A protein surface that mixes exposed aromatic rings with acidic and basic side chains sets a binder two tasks at once. It has to cover the greasy patches, and it has to compensate any charged group it pulls away from water. The C-type lysozyme inhibitor domain-containing protein from Hylemonella offers just such a surface, spread across its strands and loops.

The target sequence is: MNLKKHILGLMALWLSMPLWARTEQTVNYRCEAVYQPARSVWVRSVDLAHDGNKITEVRIDGVPVYSFNVHGPQVLTALDNERIVFDAQRLSWESDWRGVMQSSGRCERE

The starting design is a helical minibinder of 70 residues: SPVSPEAFRRYMRFLKKIARELLSDRDYEAAMREYKRAIERGEARSYGEALAILRDIIDRVVREARERAA

A model of the two together, with the target as the first chain:
Amino acid sequence: MNLKKHILGLMALWLSMPLWARTEQTVNYRCEAVYQPARSVWVRSVDLAHDGNKITEVRIDGVPVYSFNVHGPQVLTALDNERIVFDAQRLSWESDWRGVMQSSGRCERE
Amino acid sequence: SPVSPEAFRRYMRFLKKIARELLSDRDYEAAMREYKRAIERGEARSYGEALAILRDIIDRVVREARERAA
């Protein structure tokens, strides 16, 4: 068997991977957050960009966040004075606005 | 990554609503006047910078209002 042909064939297969596997893709979520103590309901969006391996960008309501941490299915971040925990497995939203207002709710993938 | 005009309008609406829930009418109107003056002076060169200015104003005004109430 010609090992050189085998290696070139495997490399060609890798180079023909679908475009979506090589590009950043965004998954969008819509969350209905109930804020306490006011009891107001707000629709919040979470956009997660992936490079096929890891989350590379997080946007809340279309606004990119300064920094974020990923712990399993959870994305922990902050936007301005609001600390946010989004769980992509449970499809849940939780937040705290400087200890003055808190929110929680359910999300759906769009 | 820039903030689109649509994201700006949506998040601005949220920030204003939070401010209305946390501030008296007087403090809210004062915060919005301060924001308007900053924009008129050209302090923001992007939608992202405008959001940051409003965030900082709201954060300060809320903090000051809570200190007065304590």

All the structures and outcomes here are computed predictions rather than measurements, so real binding may differ. Each round makes one mutation in the binder and compares the result with the baseline, the best design so far.

Swap in Tyr11Val for round 1, and the design is predicted to bind far more weakly. The binder's Tyr11, on helix 1, rests against target residues Asp61, Val63, Leu79 and Asp80, and hydrogen bonds to that last aspartate. With valine, no reliable binding arrangement emerges. Such a short side chain probably cannot span this patch, and it has no hydroxyl to offer.

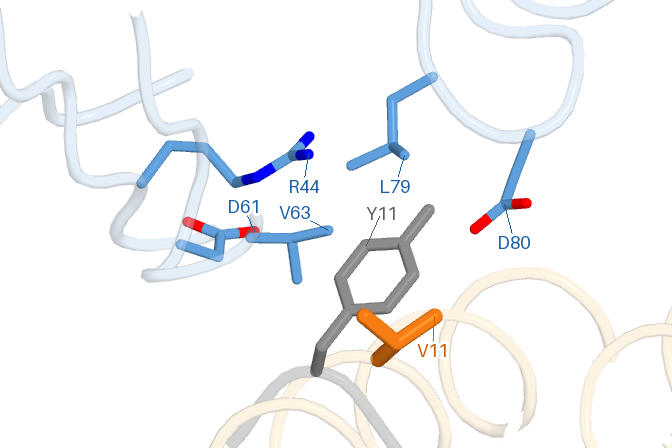
Tyr11Val, with the old side chain in gray, the new one in orange, and target residues Arg44, Asp61, Val63, Leu79 and Asp80 in blue. Throughout, dashed lines are the polar contacts of just the one model drawn; the text goes by what most predictions agree on, which may be fewer bonds.

In round 2, predicted affinity falls with Leu22Phe. The leucine, also on helix 1, leans on the target's Trp97, whereas phenylalanine meets the target's Val100 and Met101 instead. Both side chains are hydrophobic, so the trouble may be shape, with a rigid ring fitting less well beside the tryptophan. Leucine stays.

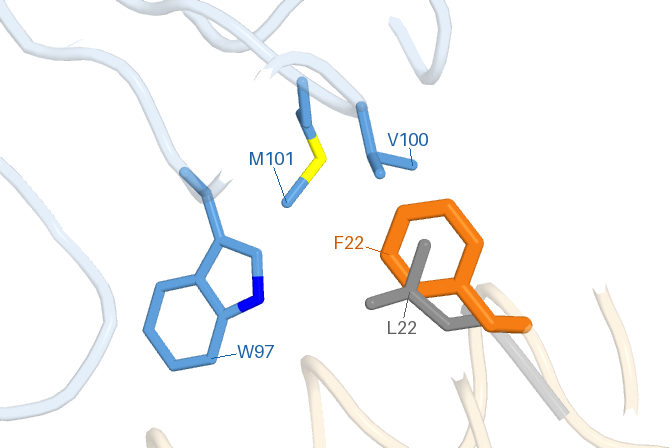
Leu22Phe beside target residues Trp97, Val100 and Met101.

Taken on its own, Tyr11Gln in round 3 appears to strongly disfavor binding in the model. Glutamine can form hydrogen bonds, yet the binder has no convincing placement without the tyrosine that lay across the target's Val63 and Leu79 and bonded to its Asp80. Polarity alone seems a poor substitute for a broad ring.

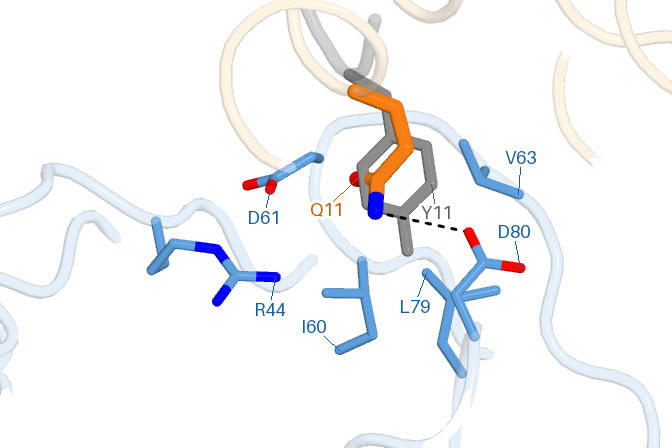
Tyr11Gln among target residues including Asp61, Val63, Leu79 and Asp80.

Glu21Arg, in round 4, is expected to work heavily against complex formation. The binder's glutamate on helix 1 hydrogen bonds to the target's Ser40, and with arginine the whole docking becomes uncertain. The reversed charge or the longer side chain could be responsible. The starting design remains the baseline.

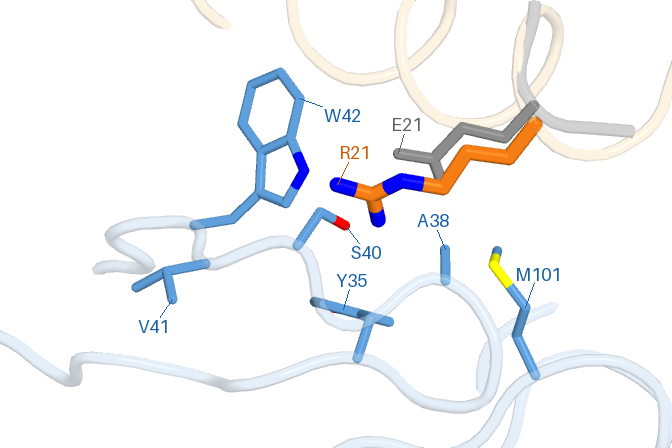
Glu21Arg laid onto the earlier design's pose, near target residues including Ala38, Ser40 and Trp42.

Round 5 brings Arg10Lys, which improves predicted affinity. Arginine at this helix 1 position only grazes the target's Val43, Ser45 and Asp61. Lysine settles against that aspartate and forms a salt bridge, a close pairing of opposite charges, while the binder's Leu22 gains contact with the target's Val100. The charge is unchanged, so the benefit may come from fit in this particular design. Lys10 joins the baseline.

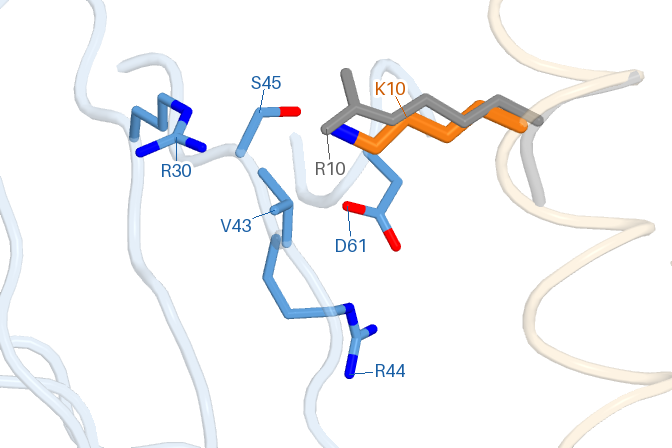
Arg10Lys with target residues Arg30, Val43, Arg44, Ser45 and Asp61.

Incorporating Lys10Glu in round 6 is predicted to reduce affinity sharply. Where lysine paired with the target's Asp61, glutamate would bring one negative charge up to another. That repulsion plausibly explains why the model can no longer place the binder with any certainty.

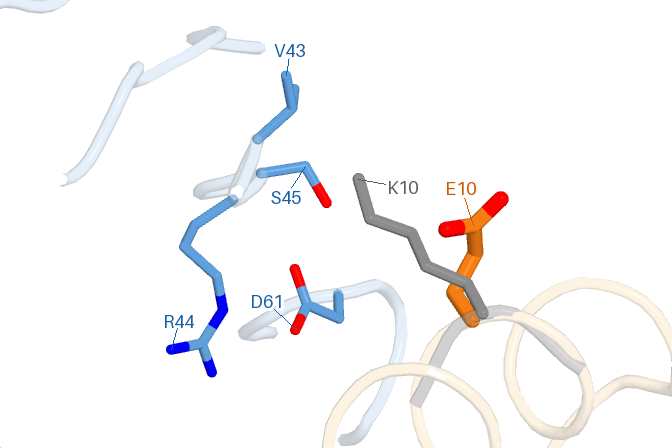
Lys10Glu laid onto the earlier design's pose, with target residues Val43, Arg44, Ser45 and Asp61.

Put in Arg55Met for round 7, and the result is a much weaker predicted binder. Arg55 reaches from the binder's helix 3 to lie against the target's Asp80 and form a salt bridge. Methionine is also long and flexible but carries no charge, and it yields no dependable complex. The charge pairing is probably what matters here.

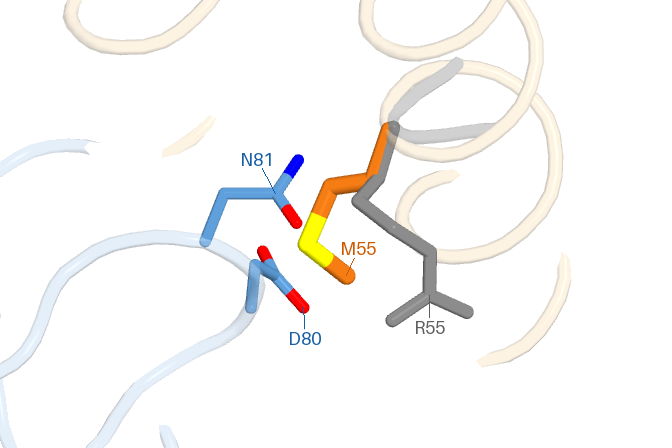
Arg55Met laid onto the earlier design's pose, next to target residues Asp80 and Asn81.

Computed affinity rises above the baseline in round 8 with Ile18Val. This helix 1 residue touches the target's Trp97 and Met101 both before and after losing a carbon. The new contacts appear elsewhere: the binder's Lys10 hydrogen bonds to the backbone of target Val43, its Phe14 meets target Glu82, and its Lys17 meets target Tyr35. A smaller side chain may let the helix seat more snugly. Val18 is carried forward with Lys10.

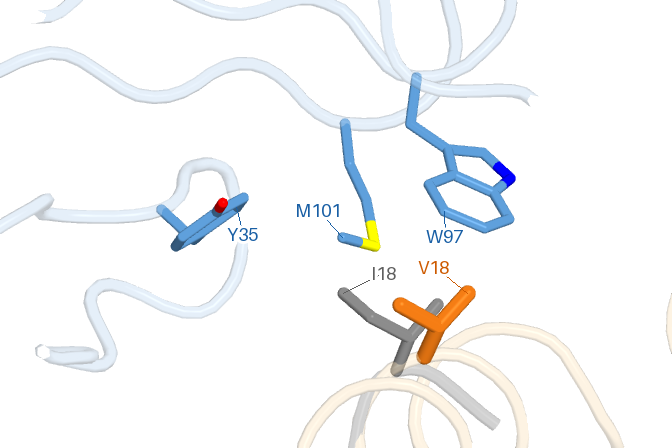
Ile18Val beside target residues Tyr35, Trp97 and Met101.

By itself, Phe14Leu in round 9 looks highly unfavorable for modelled binding. Phe14, in the middle of the binder's helix 1, nestles among the target's Tyr35, Trp42, Arg44, Glu82 and Trp97. Leucine keeps no lasting contact, and the binder adopts a different pose. Aromatic rings pair well with other rings and with arginine, which may be why hydrophobicity alone falls short.

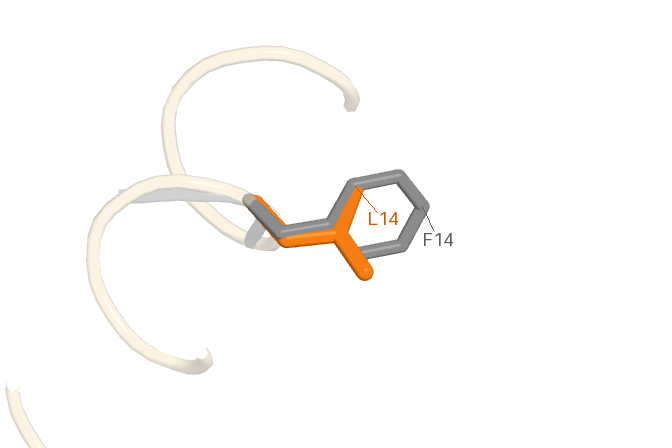
Phe14Leu, with the old binder laid onto the new pose and no target residue near enough to draw.

In round 10, Tyr11Asn is predicted to strongly disfavor complex formation. The tyrosine's packing and its hydrogen bond to the target's Asp80 give way to a binder with no well-defined position. Valine, glutamine and asparagine all fare badly here, suggesting that the site suits a large ring with a polar tip, although none of them separates the roles of ring and hydroxyl.

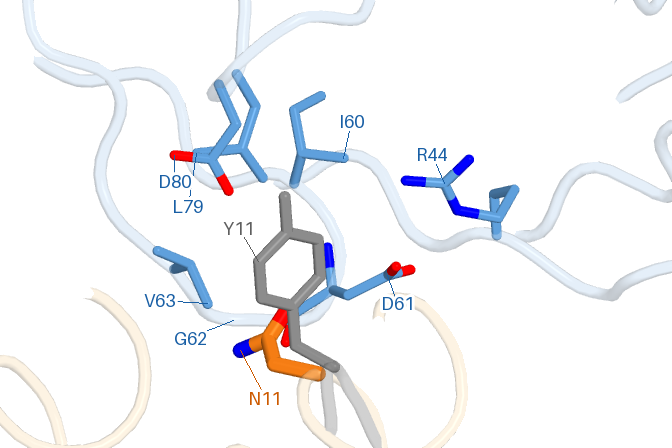
Tyr11Asn laid onto the earlier design's pose, among target residues including Asp61, Val63, Leu79 and Asp80.

Round 11 tries Val18Arg, which weakens predicted affinity. Valine sits against the target's Trp97 and Met101, while arginine finds no consistent partner and the binder docks differently. A long, charged side chain is presumably hard to accommodate on a patch that accepts isoleucine and prefers valine.

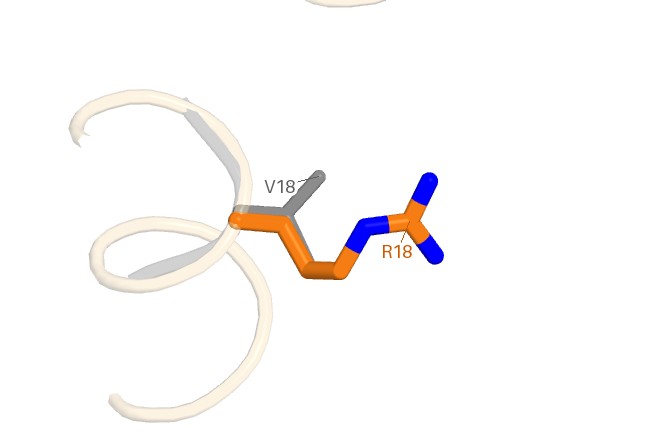
Val18Arg, with the old binder laid onto the new pose and no target residue close enough to show.

Introducing Lys17Met in round 12 is expected to leave affinity about the same. In the baseline, this helix 1 lysine lies along the target's Tyr35 and Trp42 and hydrogen bonds to its Ser40. Methionine keeps only the tryptophan contact. Meanwhile, the binder's Arg13 also reaches that tryptophan, and its Glu21 trades a hydrogen bond to target Ser40 for contact with target Ala38. The gains and losses may cancel, and lysine stays.

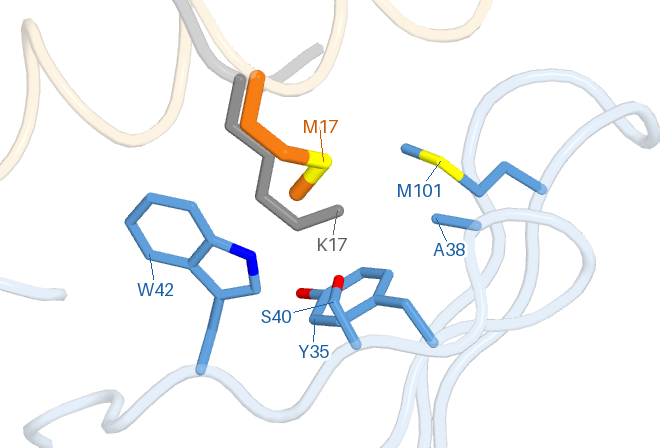
Lys17Met with target residues Tyr35, Ala38, Ser40, Trp42 and Met101.

Swap in Ser1Gln for round 13, and the design is predicted to bind much like the baseline. Serine, in the binder's opening loop, hydrogen bonds to the target's Glu57 and Arg59 and touches its Pro64. Glutamine keeps the same neighbors, though it now simply rests against the glutamate. A chain end probably has room to adjust to either residue. The mutation is not kept.

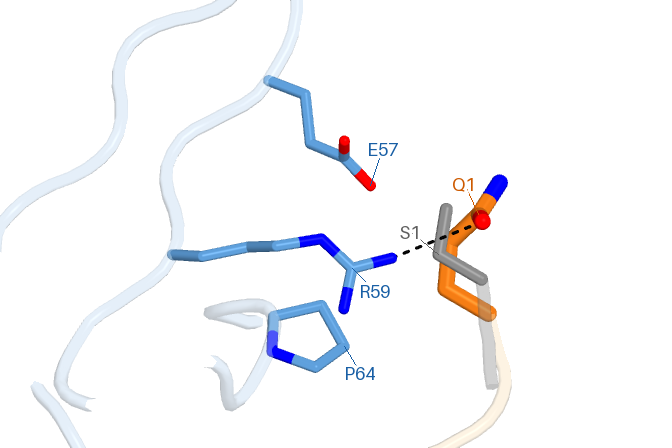
Ser1Gln near target residues Glu57, Arg59 and Pro64.

With Arg63Asp in round 14, predicted affinity increases. The arginine on helix 3 has no regular partner on the target, but aspartate forms a salt bridge with the target's Arg98. The binder's Arg66 also ends up near that same positive residue, a possible repulsion that the new pairing seems to outweigh. Asp63 joins Lys10 and Val18 in the baseline.

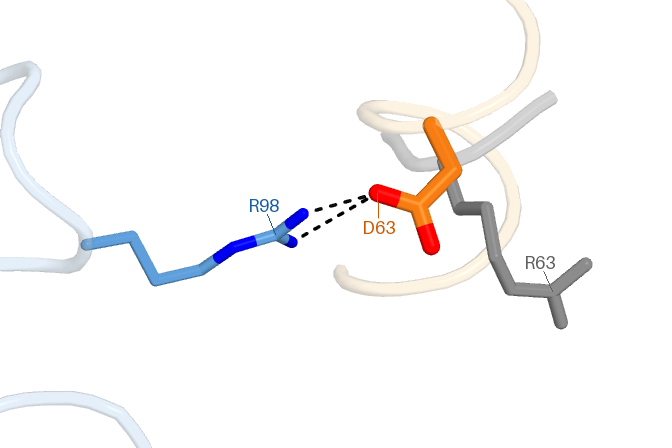
Arg63Asp beside the target's Arg98.

Taken alone, Asp59Gln in round 15 appears to cost a great deal of predicted binding. The aspartate on helix 3 hydrogen bonds to the target's Asn81, whereas glutamine makes no persistent contact. The binder's Phe14 also loses touch with target Glu82, and its Arg66 is no longer close to target Arg98. Added length, lost charge or both may unsettle the interface beyond the mutated site.

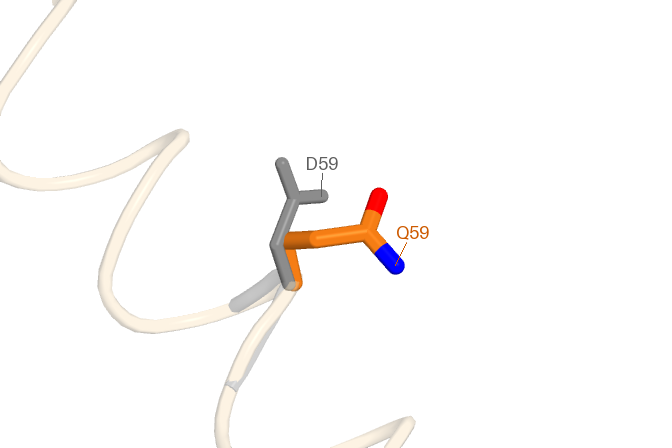
Asp59Gln, with the old binder laid onto the new pose and no target residue within drawing range.

Lys10Leu, in round 16, likely leaves complex formation about as favorable as before, according to the model. Leucine still touches the target's Asp61 but gives up the salt bridge, the hydrogen bond to the backbone of target Val43 and the contact with target Arg44. The contacts do not explain why this costs so little. Lysine is retained, though its positive charge seems dispensable.

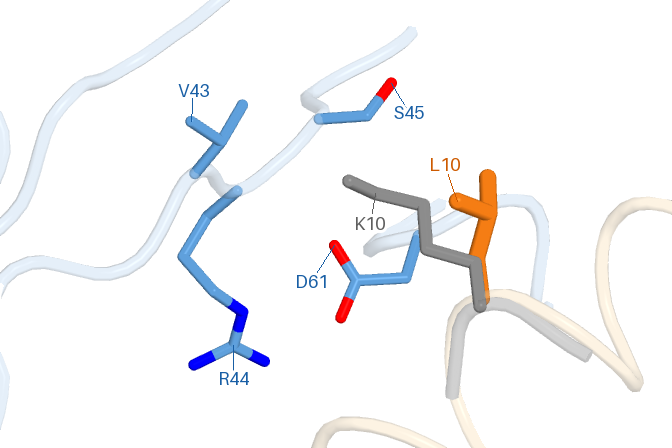
Lys10Leu with target residues Val43, Arg44, Ser45 and Asp61.

Round 17 makes Glu21Leu, which leaves predicted affinity roughly as it is. The hydrogen bond to the target's Ser40 disappears, leucine only brushes the target's Ala38 and Met101, and the binder's Phe14 loses contact with target Glu82. Arginine's poor showing at this position therefore probably reflects its charge or length more than a missing hydrogen bond. The baseline keeps glutamate.

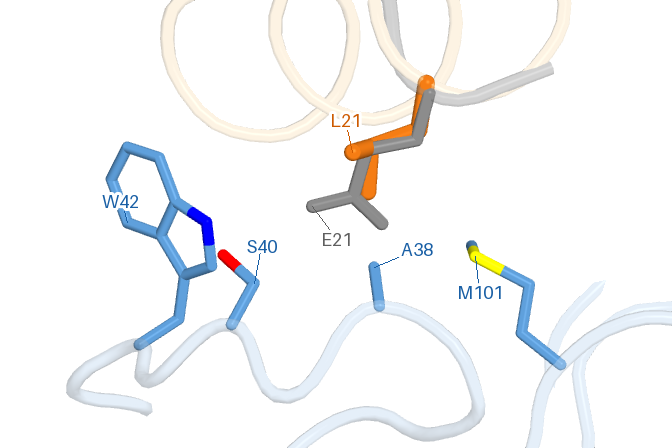
Glu21Leu near target residues Ala38, Ser40, Trp42 and Met101.

Incorporating Lys10Arg in round 18 is not expected to alter affinity appreciably. Arginine rests against the target's Asp61 and hydrogen bonds to its Ser45, in place of lysine's salt bridge and backbone hydrogen bond. Lysine was preferred in round 5, but the binder has since acquired Val18 and Asp63, so that preference may depend on the surrounding sequence. Lysine stays.

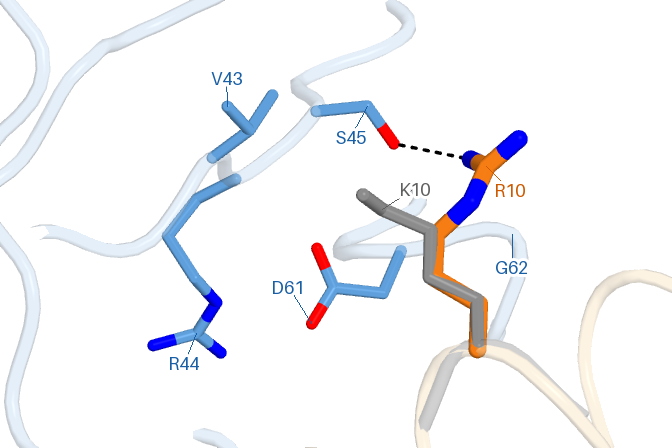
Lys10Arg with target residues Val43, Arg44, Ser45, Asp61 and Gly62.

Put in Ala7Gln for round 19, and predicted binding ends up far weaker. The alanine on helix 1 fits against the target's Gly62, where the absence of a side chain allows a close approach. With glutamine, the model settles on no trustworthy arrangement, most likely because the larger residue has too little room.

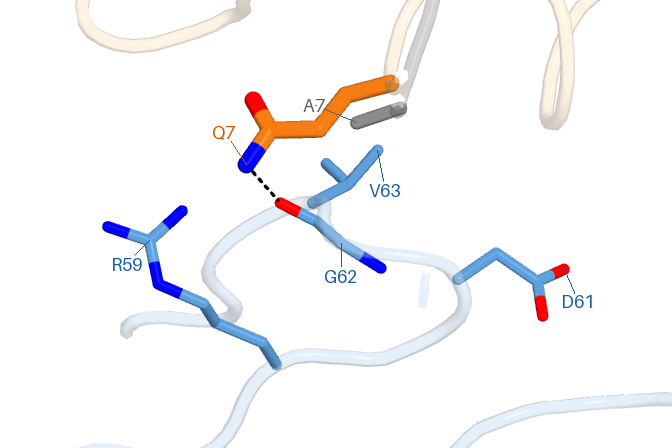
Ala7Gln beside target residues Arg59, Asp61, Gly62 and Val63.

The best design overall is the baseline set in round 14, which carries Arg10Lys, Ile18Val and Arg63Asp. It is predicted to bind far better than the starting design, and its interface is modelled with confidence.

Its sequence is: SPVSPEAFRKYMRFLKKVARELLSDRDYEAAMREYKRAIERGEARSYGEALAILRDIIDRVVDEARERAA

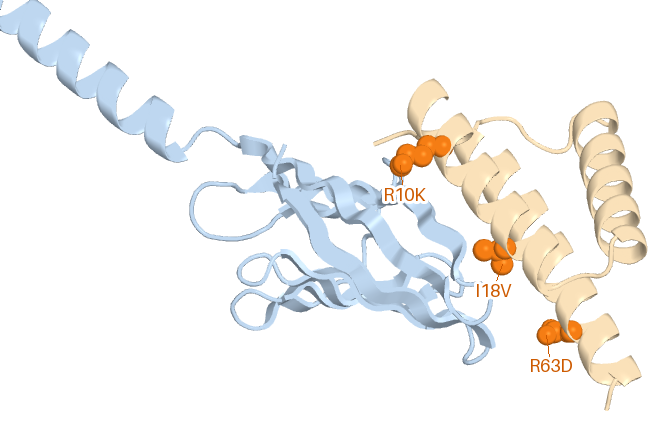
The final complex, with the target in pale blue, the binder in pale orange and the side chains that differ from the start as orange spheres.

Against this target, the predictions favor a helix anchored by aromatic residues. The binder's Tyr11 covers target Val63 and Leu79 while bonding to target Asp80, and its Phe14 sits by target Tyr35 and Arg44. Around these anchors, modest side chains do best: alanine at binder position 7 against target Gly62, and valine at 18 and leucine at 22 against the hydrophobic patch around target Trp97.

From helix 3, the predictions favor polar partners for the target's loops. Binder Arg55 pairs with target Asp80, binder Asp59 with target Asn81, and binder Asp63 with target Arg98. There is more freedom elsewhere in the binder, where glutamine at position 1, leucine or arginine at 10, methionine at 17 and leucine at 21 each roughly match the later baselines.

The changes to avoid in the binder, on these predictions, are removing the ring at 11 or 14, adding bulk at 7 or 22, placing arginine at 18 or 21, replacing the charged residue at 55 or 59 with a neutral one, and putting an acid at 10, opposite the target's Asp61.